# Substitutions in an antibody Fv modelled against a Chitinophagaceae response regulator

The starting design is an antibody Fv that sits across helices and adjoining loops of a response regulator from Chitinophagaceae. All structures are modelled, and every binding outcome is a prediction drawn from them, not a measurement.

Target: MAKILILDDDLDLLSIVKSLLKKKGFDVWTFANWQKAWESIKNNKPNLVLLDVFLKGGDGIDVCRKIRSTASTRRMPIIMFSSYPNFAEVAIHEFGADEFIAKPFELNEMVNKIRNVLSVKSLVN

Starting design: VH: QVQLQESGPGLVKPSETLSLTCTVSGGSDGVLRYTWIRQPPGKGLEWIGYILKSGTTNYNPSLKSRVTISVDTSKSQFSLKLSSVTAADTAVYYCATEVYSKGSKVIFMDVWGHGTTVTVSS VL: DIQMTQSPSSVSASVGDRVTITCRASQGIYYALAWYQQKPGKAPKLLIYAASKLQSGVPSRFSGSGSGTDFTLTISSLQPEDFATYYCQQTYSTPYTFGQGTKVEIK

Here is the predicted structure of the unmutated complex.
């Protein structure tokens, strides 16, 4: 069962996404705080991180950079999501995210992108 | 400081290809994308498209079938080709750079070239 | 495509006047909005980015406000060098789109 860590400070969104992904067979860890999420990423090594761009107390792109610049986590699959769709190419091509999801999103779009990223990253390593 | 200068033929015949080059000087630190915009005489501004340093492009759907943007990082240049031109393509063509502001969390166009006039005349 | 509608199309004002230009987006664009000044024969010059952030080197008499769909550029005390056309632009999603422009004429 793939373990998905979600970092977003919108608690209602976290609840909805957690419920959706659990129904689709994922084990889901939710965080609203960057420091707590980072400790979990380092220590528990989720299979994929789902990361909001706009965070209280931080920028999700800086979180993505932190993951990529840390040797033990640099290959971690990352999907970023945001209501600012112009960040898609930035997230992927400049900051190393594996995929991007625009808000609002279709429920099956998120699941399909998660499964695709997990499949691709498994083949490469 | 980034500086941009457009160059290319000022006169193009109908049905031919418009070809412009933008020369980038003063470094490219923080530049996210290289962009083309145009302005027909007495009219507003139209975004044509952009290219990333990686070569990834995004074009205005209204022009996509006729537009090619390319980048040559070894020459510090990016280019625009617009095929099958008509009088409607007569405009001033600008190149610009896009940057991301971490503090404001937005993308914006910070530096513009001087513009070059292209006339399509039969 | 996101349409950007500026108002008014033109304004005639005296030196020292307060000038206000509005820009409305056809859908929410967050604060991904820029304002430009363009003088005849010149390239557009960035004044404001992120709806309200003043670009370096731009006089403090220029200010921007708004978010979502409704945005405003204000010139608090119009100067002779402020004769120009002003454009808003969204960078929320492609294709990027501009307002049709507002011409500011100084008598």
């Amino acid at each position: 069962m793939a373990k998905i860590l979600i970092l977003d400070d919108d608690l209602d969104l976290l609840s909805i996404v957690k419920s959706l992904l659990k129904k689709k067979g994922f084990d889901v860890w939710t965080f609203a705080n960057w420091q707590k999420a980072w400790e979990s990423i380092k220590n528990n090594k989720p299979n994929l991180v789902l990361l909001d761009v706009f965070l209280k107390g931080g920028d999700g792109i800086d979180v993505c950079r932190k993951i990529r610049s840390t040797a033990s986590t640099r290959r971690m699959p990352i999907i970023m999501f945001s209501s600012y769709p112009n960040f898609a190419e930035v997230a992927i091509h400049e900051f190393g995210a594996d995929e991007f999801i625009a808000k609002p999103f279709e429920l099956n779009e998120m699941v399909n992108k998660i499964r695709n990223v997990l499949s691709v990253k498994s083949l490469v390593n | 400081q980034v500086q941009l200068q457009e160059s290319g033929p000022g006169l193009v015949k109908p049905s031919e290809t418009l070809s412009l080059t933008c020369t980038v000087s003063g470094g490219s630190d923080g530049v996210l994308r290289y962009t083309w915009i145009r302005q027909p005489p007495g009219k507003g501004l139209e975004w044509i498209g952009y290219i990333l340093k990686s070569g990834t492009t995004n074009y205005n759907p209204s022009l996509k079938s006729r537009v090619t943007i390319s980048v040559d990082t070894s020459k510090s240049q990016f280019s625009l080709k617009l095929s099958s031109v008509t009088a409607a393509d007569t405009a001033v063509y600008y190149c610009a750079t896009e940057v991301y502001s971490k503090g404001s969390k937005v993308i914006f166009m910070d530096v513009w070239g001087h513009g070059t006039t292209v006339t399509v005349s039969s | 495509d996101i349409q950007m509608t500026q108002s008014p199309s033109s304004v005639s004002a005296s030196v020292g006047d307060r000038v206000t230009i509005t820009c409305r987006a056809s859908q929410g664009i967050y604060y991904a909005l820029a304002w430009y000044q363009q003088k005849p024969g010149k390239a557009p010059k960035l004044l404001i980015y992120a709806a309200s952030k003043l670009q370096s080197g731009v006089p403090s008499r220029f200010s921007g406000s708004g978010s979502g769909t409704d945005f405003t550029l204000t010139i608090s005390s119009l100067q002779p060098e402020d004769f120009a056309t002003y454009y808003c632009q969204q960078t929320y999603s492609t294709p990027y789109t501009f307002g049709q422009g507002t011409k500011v004429e100084i008598k």

Numbering is sequential along each chain. Light-chain Thr91, Tyr92 and Tyr96 and heavy-chain Ile107 gather around target Ser83 to Phe87. Heavy-chain Leu32, Arg33, Tyr50 and Leu52 line the target's helical stretch from Asn86 to Glu94, while heavy-chain Tyr100, Lys102 and Lys105 reach target Ile61, Asp62 and Phe54, respectively. Each mutant is built from, and compared with, the best design so far, called the incumbent.

## Mutant 1

Heavy-chain I107L accompanies light-chain Y30I and S93D. Ile107 contacts target Asn86 and Phe87 and hydrogen-bonds through its backbone to Tyr84. Light-chain Tyr30 has no steady partner, and Ser93 grazes target Pro85.

Predicted affinity rises, and all three substitutions are kept. Leu107 adds packing against target Tyr84 and Val90, Ile30 reaches target Tyr84, and Asp93 settles against target Pro85. Better coverage of this largely nonpolar patch probably helps, though no substitution is isolated.

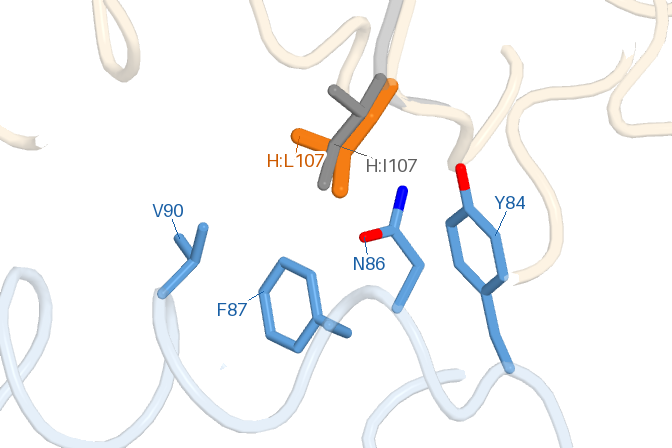
Heavy-chain I107L beside target Tyr84, Asn86, Phe87 and Val90, with the old side chain gray, the new orange and target residues blue. The close-ups each come from a single predicted structure, whose polar contacts are dashed; the text goes by what most predictions agree on, which may be fewer bonds.

## Mutant 2

Heavy-chain L52V and K102R alter a contact with target His93 and Glu94 and a salt bridge to Asp62. Light-chain Y92F and Y96W replace hydrogen-bond partners of target Ser83 and Asn86.

The calculation disfavors this mutant. Both hydrogen bonds vanish with the tyrosine hydroxyls, and the shorter Val52 hardly reaches the target. Arg102 keeps the salt bridge but lies near the like charge of target Arg65. Any of these could contribute.

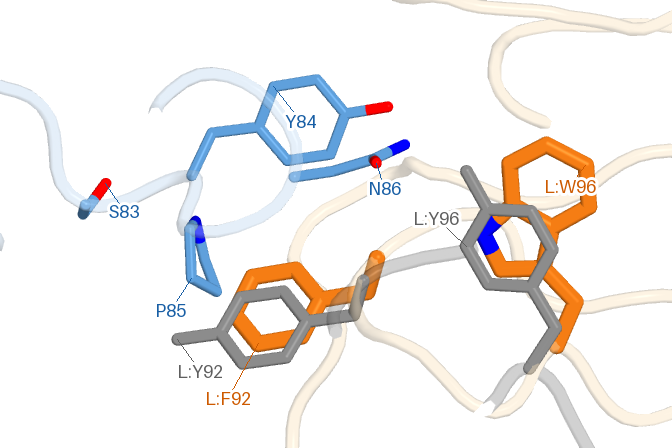
Light-chain Y92F and Y96W with target Ser83 to Asn86.

## Mutant 3

The substitutions are heavy-chain E98L and L107E and light-chain Y92D. Glu98 skims target Asn86, whereas Leu107 and Tyr92 together cover target Ser83 to Phe87 and Val90.

Predicted affinity falls sharply, and the Fv cannot be placed reliably. Carboxylates are costly to strip of water, so two beside a largely nonpolar patch are a plausible cause.

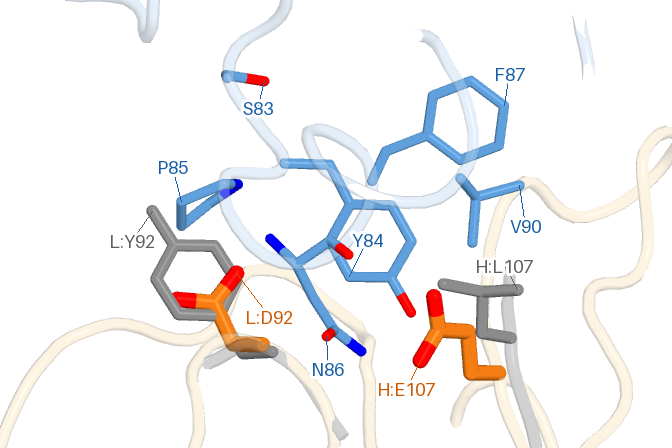
Heavy-chain L107E and light-chain Y92D, laid onto the earlier pose, with target Ser83 to Phe87 and Val90.

## Mutant 4

Heavy-chain R33K replaces an arginine that hydrogen-bonds to the side chain and backbone of target Asn86 and forms a salt bridge with Glu89.

The substitution is favored by the calculation and enters the incumbent. Lys33 retains only the bond to the target Asn86 side chain, so the contacts do not explain the gain. The slimmer lysine may fit more easily.

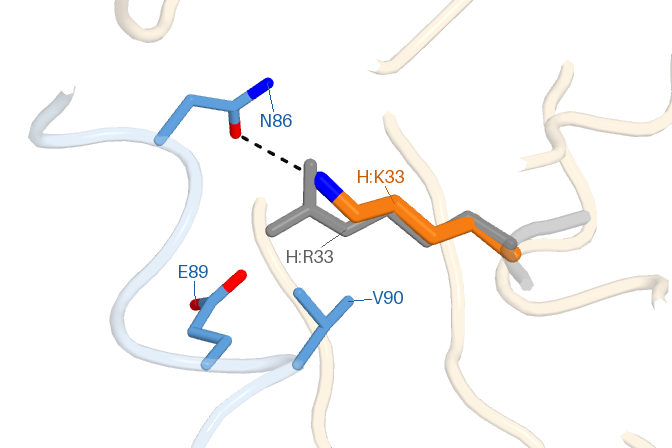
Heavy-chain R33K with target Asn86, Glu89 and Val90.

## Mutant 5

Heavy-chain K33H and L52N change partners of target Asn86 and Glu89. Light-chain I30Y replaces a residue against target Phe54 and Tyr84, and light-chain T91Y one whose backbone bonds to target Tyr84 and Asn86.

Predicted affinity falls steeply, with no dependable model of the complex. A ring at light-chain position 91 may crowd the backbone bonds, but the other substitutions could equally be responsible.

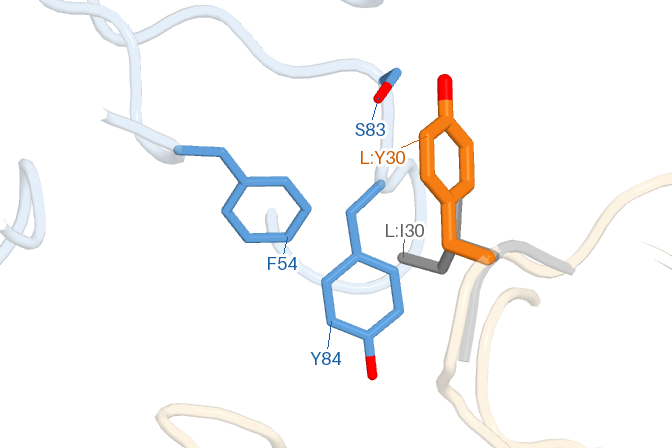
Light-chain I30Y, laid onto the earlier pose, with target Phe54, Ser83 and Tyr84.

## Mutant 6

Heavy-chain Y100N and V106M join light-chain T91S. Tyr100 hydrogen-bonds to target Asp59 and lies against Ile61 and Phe87. Val106 brushes target Tyr84, and the Thr91 backbone bonds to target Tyr84 and Asn86.

This mutant is strongly disfavored by the calculation. Asn100 holds no steady contact, Ser91 bonds only to target Asn86, and heavy-chain Lys33 loses its hydrogen bond. Met106 reaches target Ile61, Phe87 and Phe95, apparently without making up for these losses.

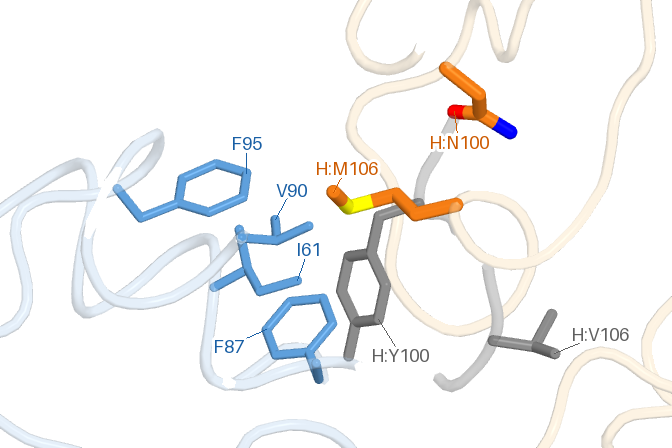
Heavy-chain Y100N and V106M, with the old binder laid onto the new pose, near target Ile61, Phe87, Val90 and Phe95.

## Mutant 7

This mutant combines heavy-chain N58R and L107F with light-chain D93H. Asn58 hydrogen-bonds to target Glu89, Leu107 covers the patch around target Phe87, and Asp93 rests on target Pro85.

Predicted affinity falls. Phe107 and His93 keep the same partners, and Arg58 forms a salt bridge with target Glu89 while heavy-chain Tyr50 loses its packing there. The larger side chains may disturb an already close fit.

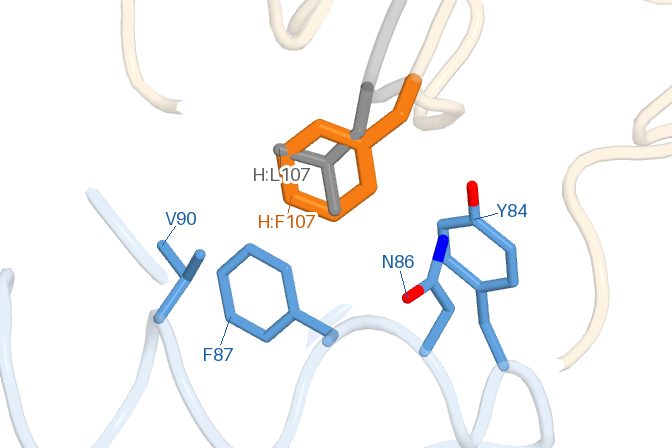
Heavy-chain L107F with target Tyr84, Asn86, Phe87 and Val90.

## Mutant 8

Heavy-chain K33N and T56S replace hydrogen-bond partners of target Asn86 and His93. Light-chain T91K changes the residue whose backbone holds target Tyr84 and Asn86.

The calculation strongly disfavors the combination and yields no trustworthy pose. Asn33 may be too short to reach its partner, or the long, charged Lys91 may lack room.

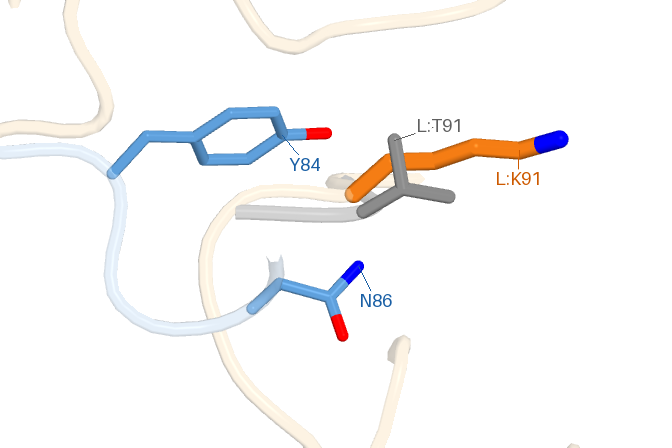
Light-chain T91K, laid onto the earlier pose, with target Tyr84 and Asn86.

## Mutant 9

Heavy-chain L32F, Y50L and Y100L come with light-chain T94V. Leu32 contacts target Val90, Glu94 and Phe95, and Thr94 grazes target Asn86. Tyr50 hydrogen-bonds to target Glu89, and Tyr100 engages target Asp59, Ile61 and Phe87.

A large fall in predicted affinity follows, and the placement is uncertain. Leucine supplies neither tyrosine's flat ring nor its hydroxyl, which could matter at both positions.

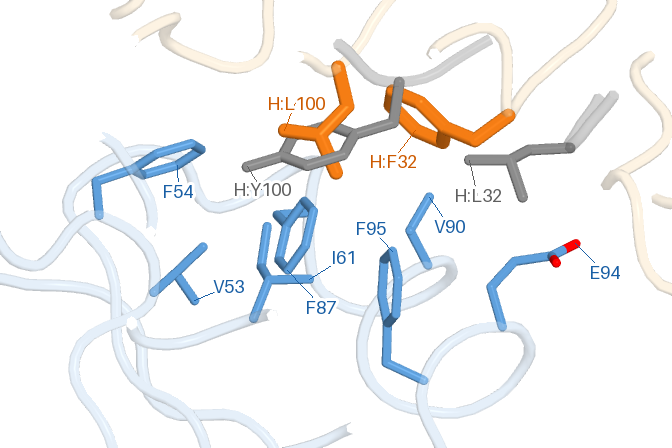
Heavy-chain Y100L and L32F with target Ile61, Phe87, Val90, Glu94 and Phe95.

## Mutant 10

The heavy chain receives T56K, E98Y and K105L. Thr56 hydrogen-bonds to target His93, and Glu98 skims target Asn86. Lys105 lies along target Phe54 and bonds to the backbone of Leu55 and Gly58.

Predicted affinity falls sharply. No reliable complex emerges, so the cause is unresolved. Leucine cannot make lysine's side-chain hydrogen bonds, and the added bulk at the other two positions may be hard to house.

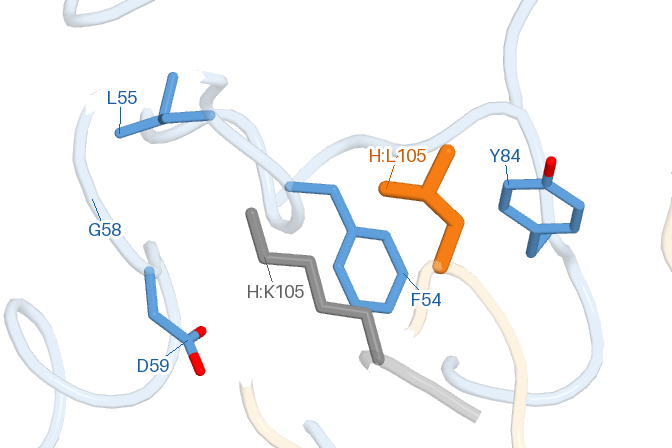
Heavy-chain K105L with target Phe54, Leu55, Gly58 and Asp59.

## Mutant 11

Heavy-chain L32Y enlarges the side chain facing target Val90, Glu94 and Phe95.

It is disfavored by the calculation. Tyr32 keeps those contacts and adds a hydrogen bond to target Arg65, while heavy-chain Lys102 loses packing against target Asp62. The new bond may not repay a disturbance nearby.

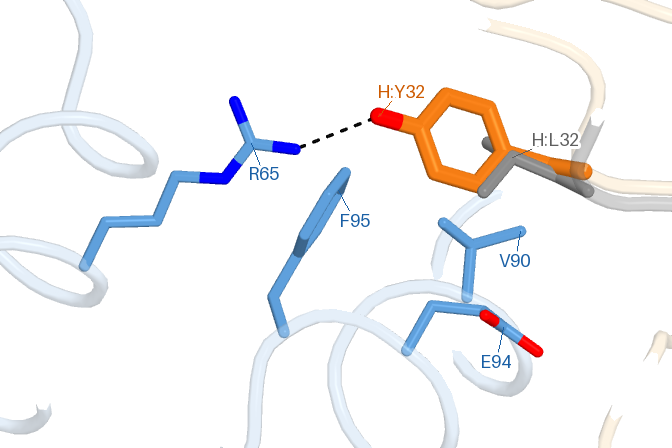
Heavy-chain L32Y with target Arg65, Val90, Glu94 and Phe95.

## Mutant 12

Heavy-chain S54T alters a marginal contact with target His93 and Glu94. Light-chain A32Y and D93V replace residues resting on target Tyr84 and Pro85, respectively.

Predicted affinity falls steeply, leaving no credible pose. Alanine already reaches target Tyr84, so tyrosine may overfill that space, although its effect is not isolated.

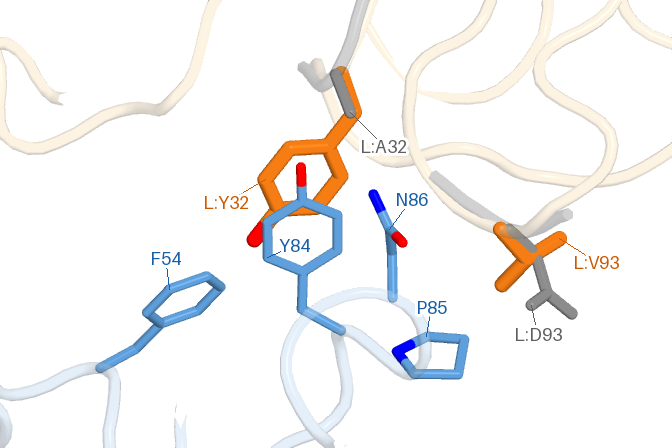
Light-chain A32Y and D93V, laid onto the earlier pose, with target Phe54, Tyr84, Pro85 and Asn86.

## Mutant 13

Heavy-chain Y50N and L52F change neighbors of target Glu89. Light-chain Y92M and D93Q change residues lying along target Ser83 to Asn86.

The calculation strongly disfavors this mutant and cannot settle its orientation. Removing a hydrogen-bonding aromatic residue from each chain probably weakens separate parts of the interface at once.

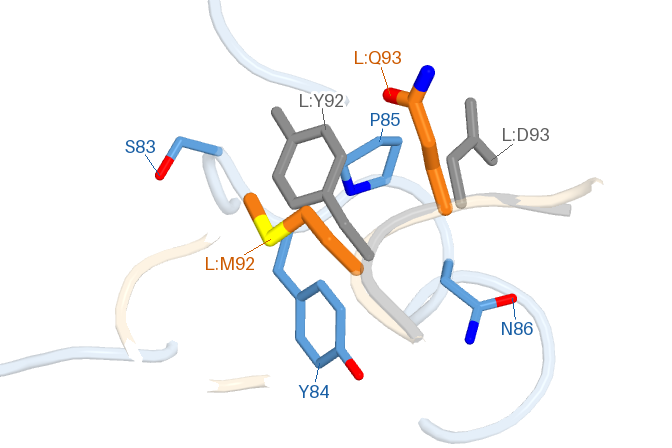
Light-chain Y92M and D93Q with target Ser83 to Asn86.

## Mutant 14

Heavy-chain Y50A removes the ring and hydroxyl that engage target Glu89.

Predicted affinity falls. Ala50 makes no lasting contact, and heavy-chain Lys102 loses packing against target Asp62. This lone substitution shows that the model prefers Tyr50, probably because it both covers and hydrogen-bonds to the glutamate.

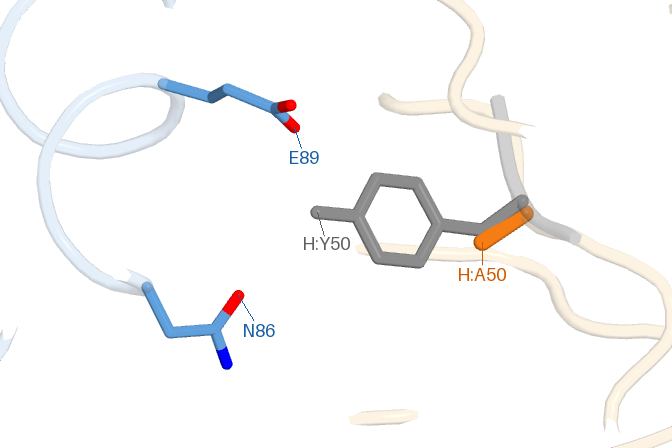
Heavy-chain Y50A with target Asn86 and Glu89.

## Mutant 15

Heavy-chain L32A, L52F and S54R accompany light-chain Y92F. Leu32 covers target Val90, Glu94 and Phe95, Leu52 meets target Glu89, and Ser54 brushes target His93 and Glu94. Tyr92 bonds to the backbone of target Ser83.

The combination is strongly disfavored by the calculation. Phe52 spreads along the helix and Arg54 bonds to the backbone of target His93, but Ala32 nearly loses contact and Phe92 lacks the bond to target Ser83. The losses seem to outweigh the additions.

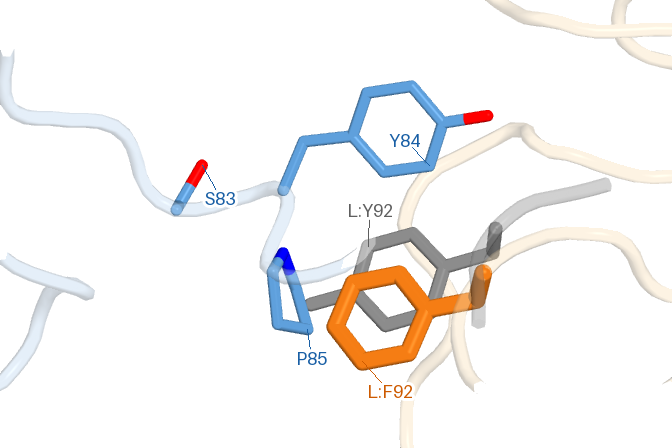
Light-chain Y92F with target Ser83, Tyr84 and Pro85.

## Mutant 16

Heavy-chain L32Y, G103T and K105G join light-chain Y31I. Leu32 contacts target Val90, Glu94 and Phe95, and Gly103 has no steady partner. Lys105 engages target Phe54, Leu55 and Gly58, while Tyr31 grazes target Phe54.

Predicted affinity rises, and this mutant becomes the incumbent. Tyr32 keeps leucine's partners, and the other new residues touch the target only lightly. Heavy-chain Lys33 shifts its bond to the backbone of target Asn86 and meets Val90, and heavy-chain Val106 closes on target Tyr84, although heavy-chain Leu107 loses its backbone bond there. Since L32Y alone is disfavored, the gain appears to need its companions, perhaps through a reshaped CDR-H3 loop.

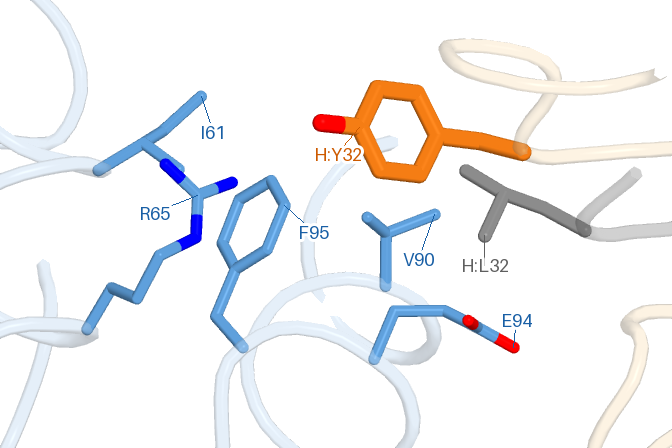
Heavy-chain L32Y with target Ile61, Arg65, Val90, Glu94 and Phe95.

## The final design and what the target wants

Mutant 16 is the best design, with predicted affinity far above the start. It carries heavy-chain L32Y, R33K, G103T, K105G and I107L, and light-chain Y30I, Y31I and S93D.

Final design: VH: QVQLQESGPGLVKPSETLSLTCTVSGGSDGVYKYTWIRQPPGKGLEWIGYILKSGTTNYNPSLKSRVTISVDTSKSQFSLKLSSVTAADTAVYYCATEVYSKTSGVLFMDVWGHGTTVTVSS VL: DIQMTQSPSSVSASVGDRVTITCRASQGIIIALAWYQQKPGKAPKLLIYAASKLQSGVPSRFSGSGSGTDFTLTISSLQPEDFATYYCQQTYDTPYTFGQGTKVEIK

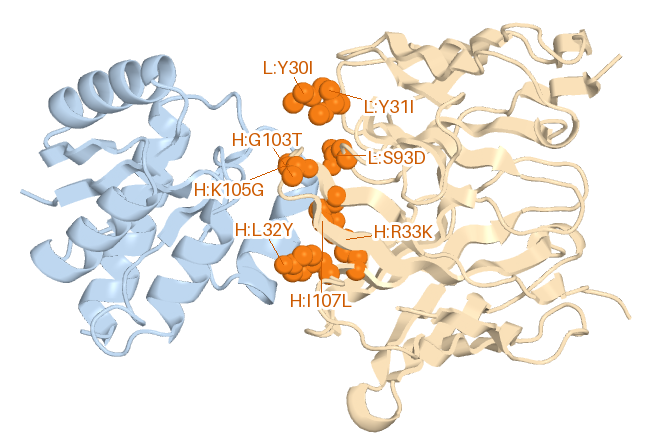
The final complex, with the target pale blue, the binder pale orange and side chains that differ from the start as orange spheres.

The predictions favor close nonpolar packing around target Tyr84, Pro85 and Phe87, supplied by heavy-chain Tyr100 and Leu107 and light-chain Ile30 and Ala32. They also favor tyrosines that pack and hydrogen-bond together: heavy-chain Tyr50 at target Glu89 and, on evidence from combined substitutions only, light-chain Tyr92 and Tyr96 along target Ser83 to Asn86. Lysine is preferred to arginine at heavy-chain position 33. Heavy-chain position 32 appears to need a sizeable side chain over target Val90 and Phe95, with tyrosine's value depending on context.

The calculation disfavors combinations that strip those tyrosines, put acidic residues at heavy-chain 107 and light-chain 92, or enlarge light-chain Ala32 or Thr91. An added salt bridge or hydrogen bond does not ensure higher predicted affinity, particularly when existing packing is lost.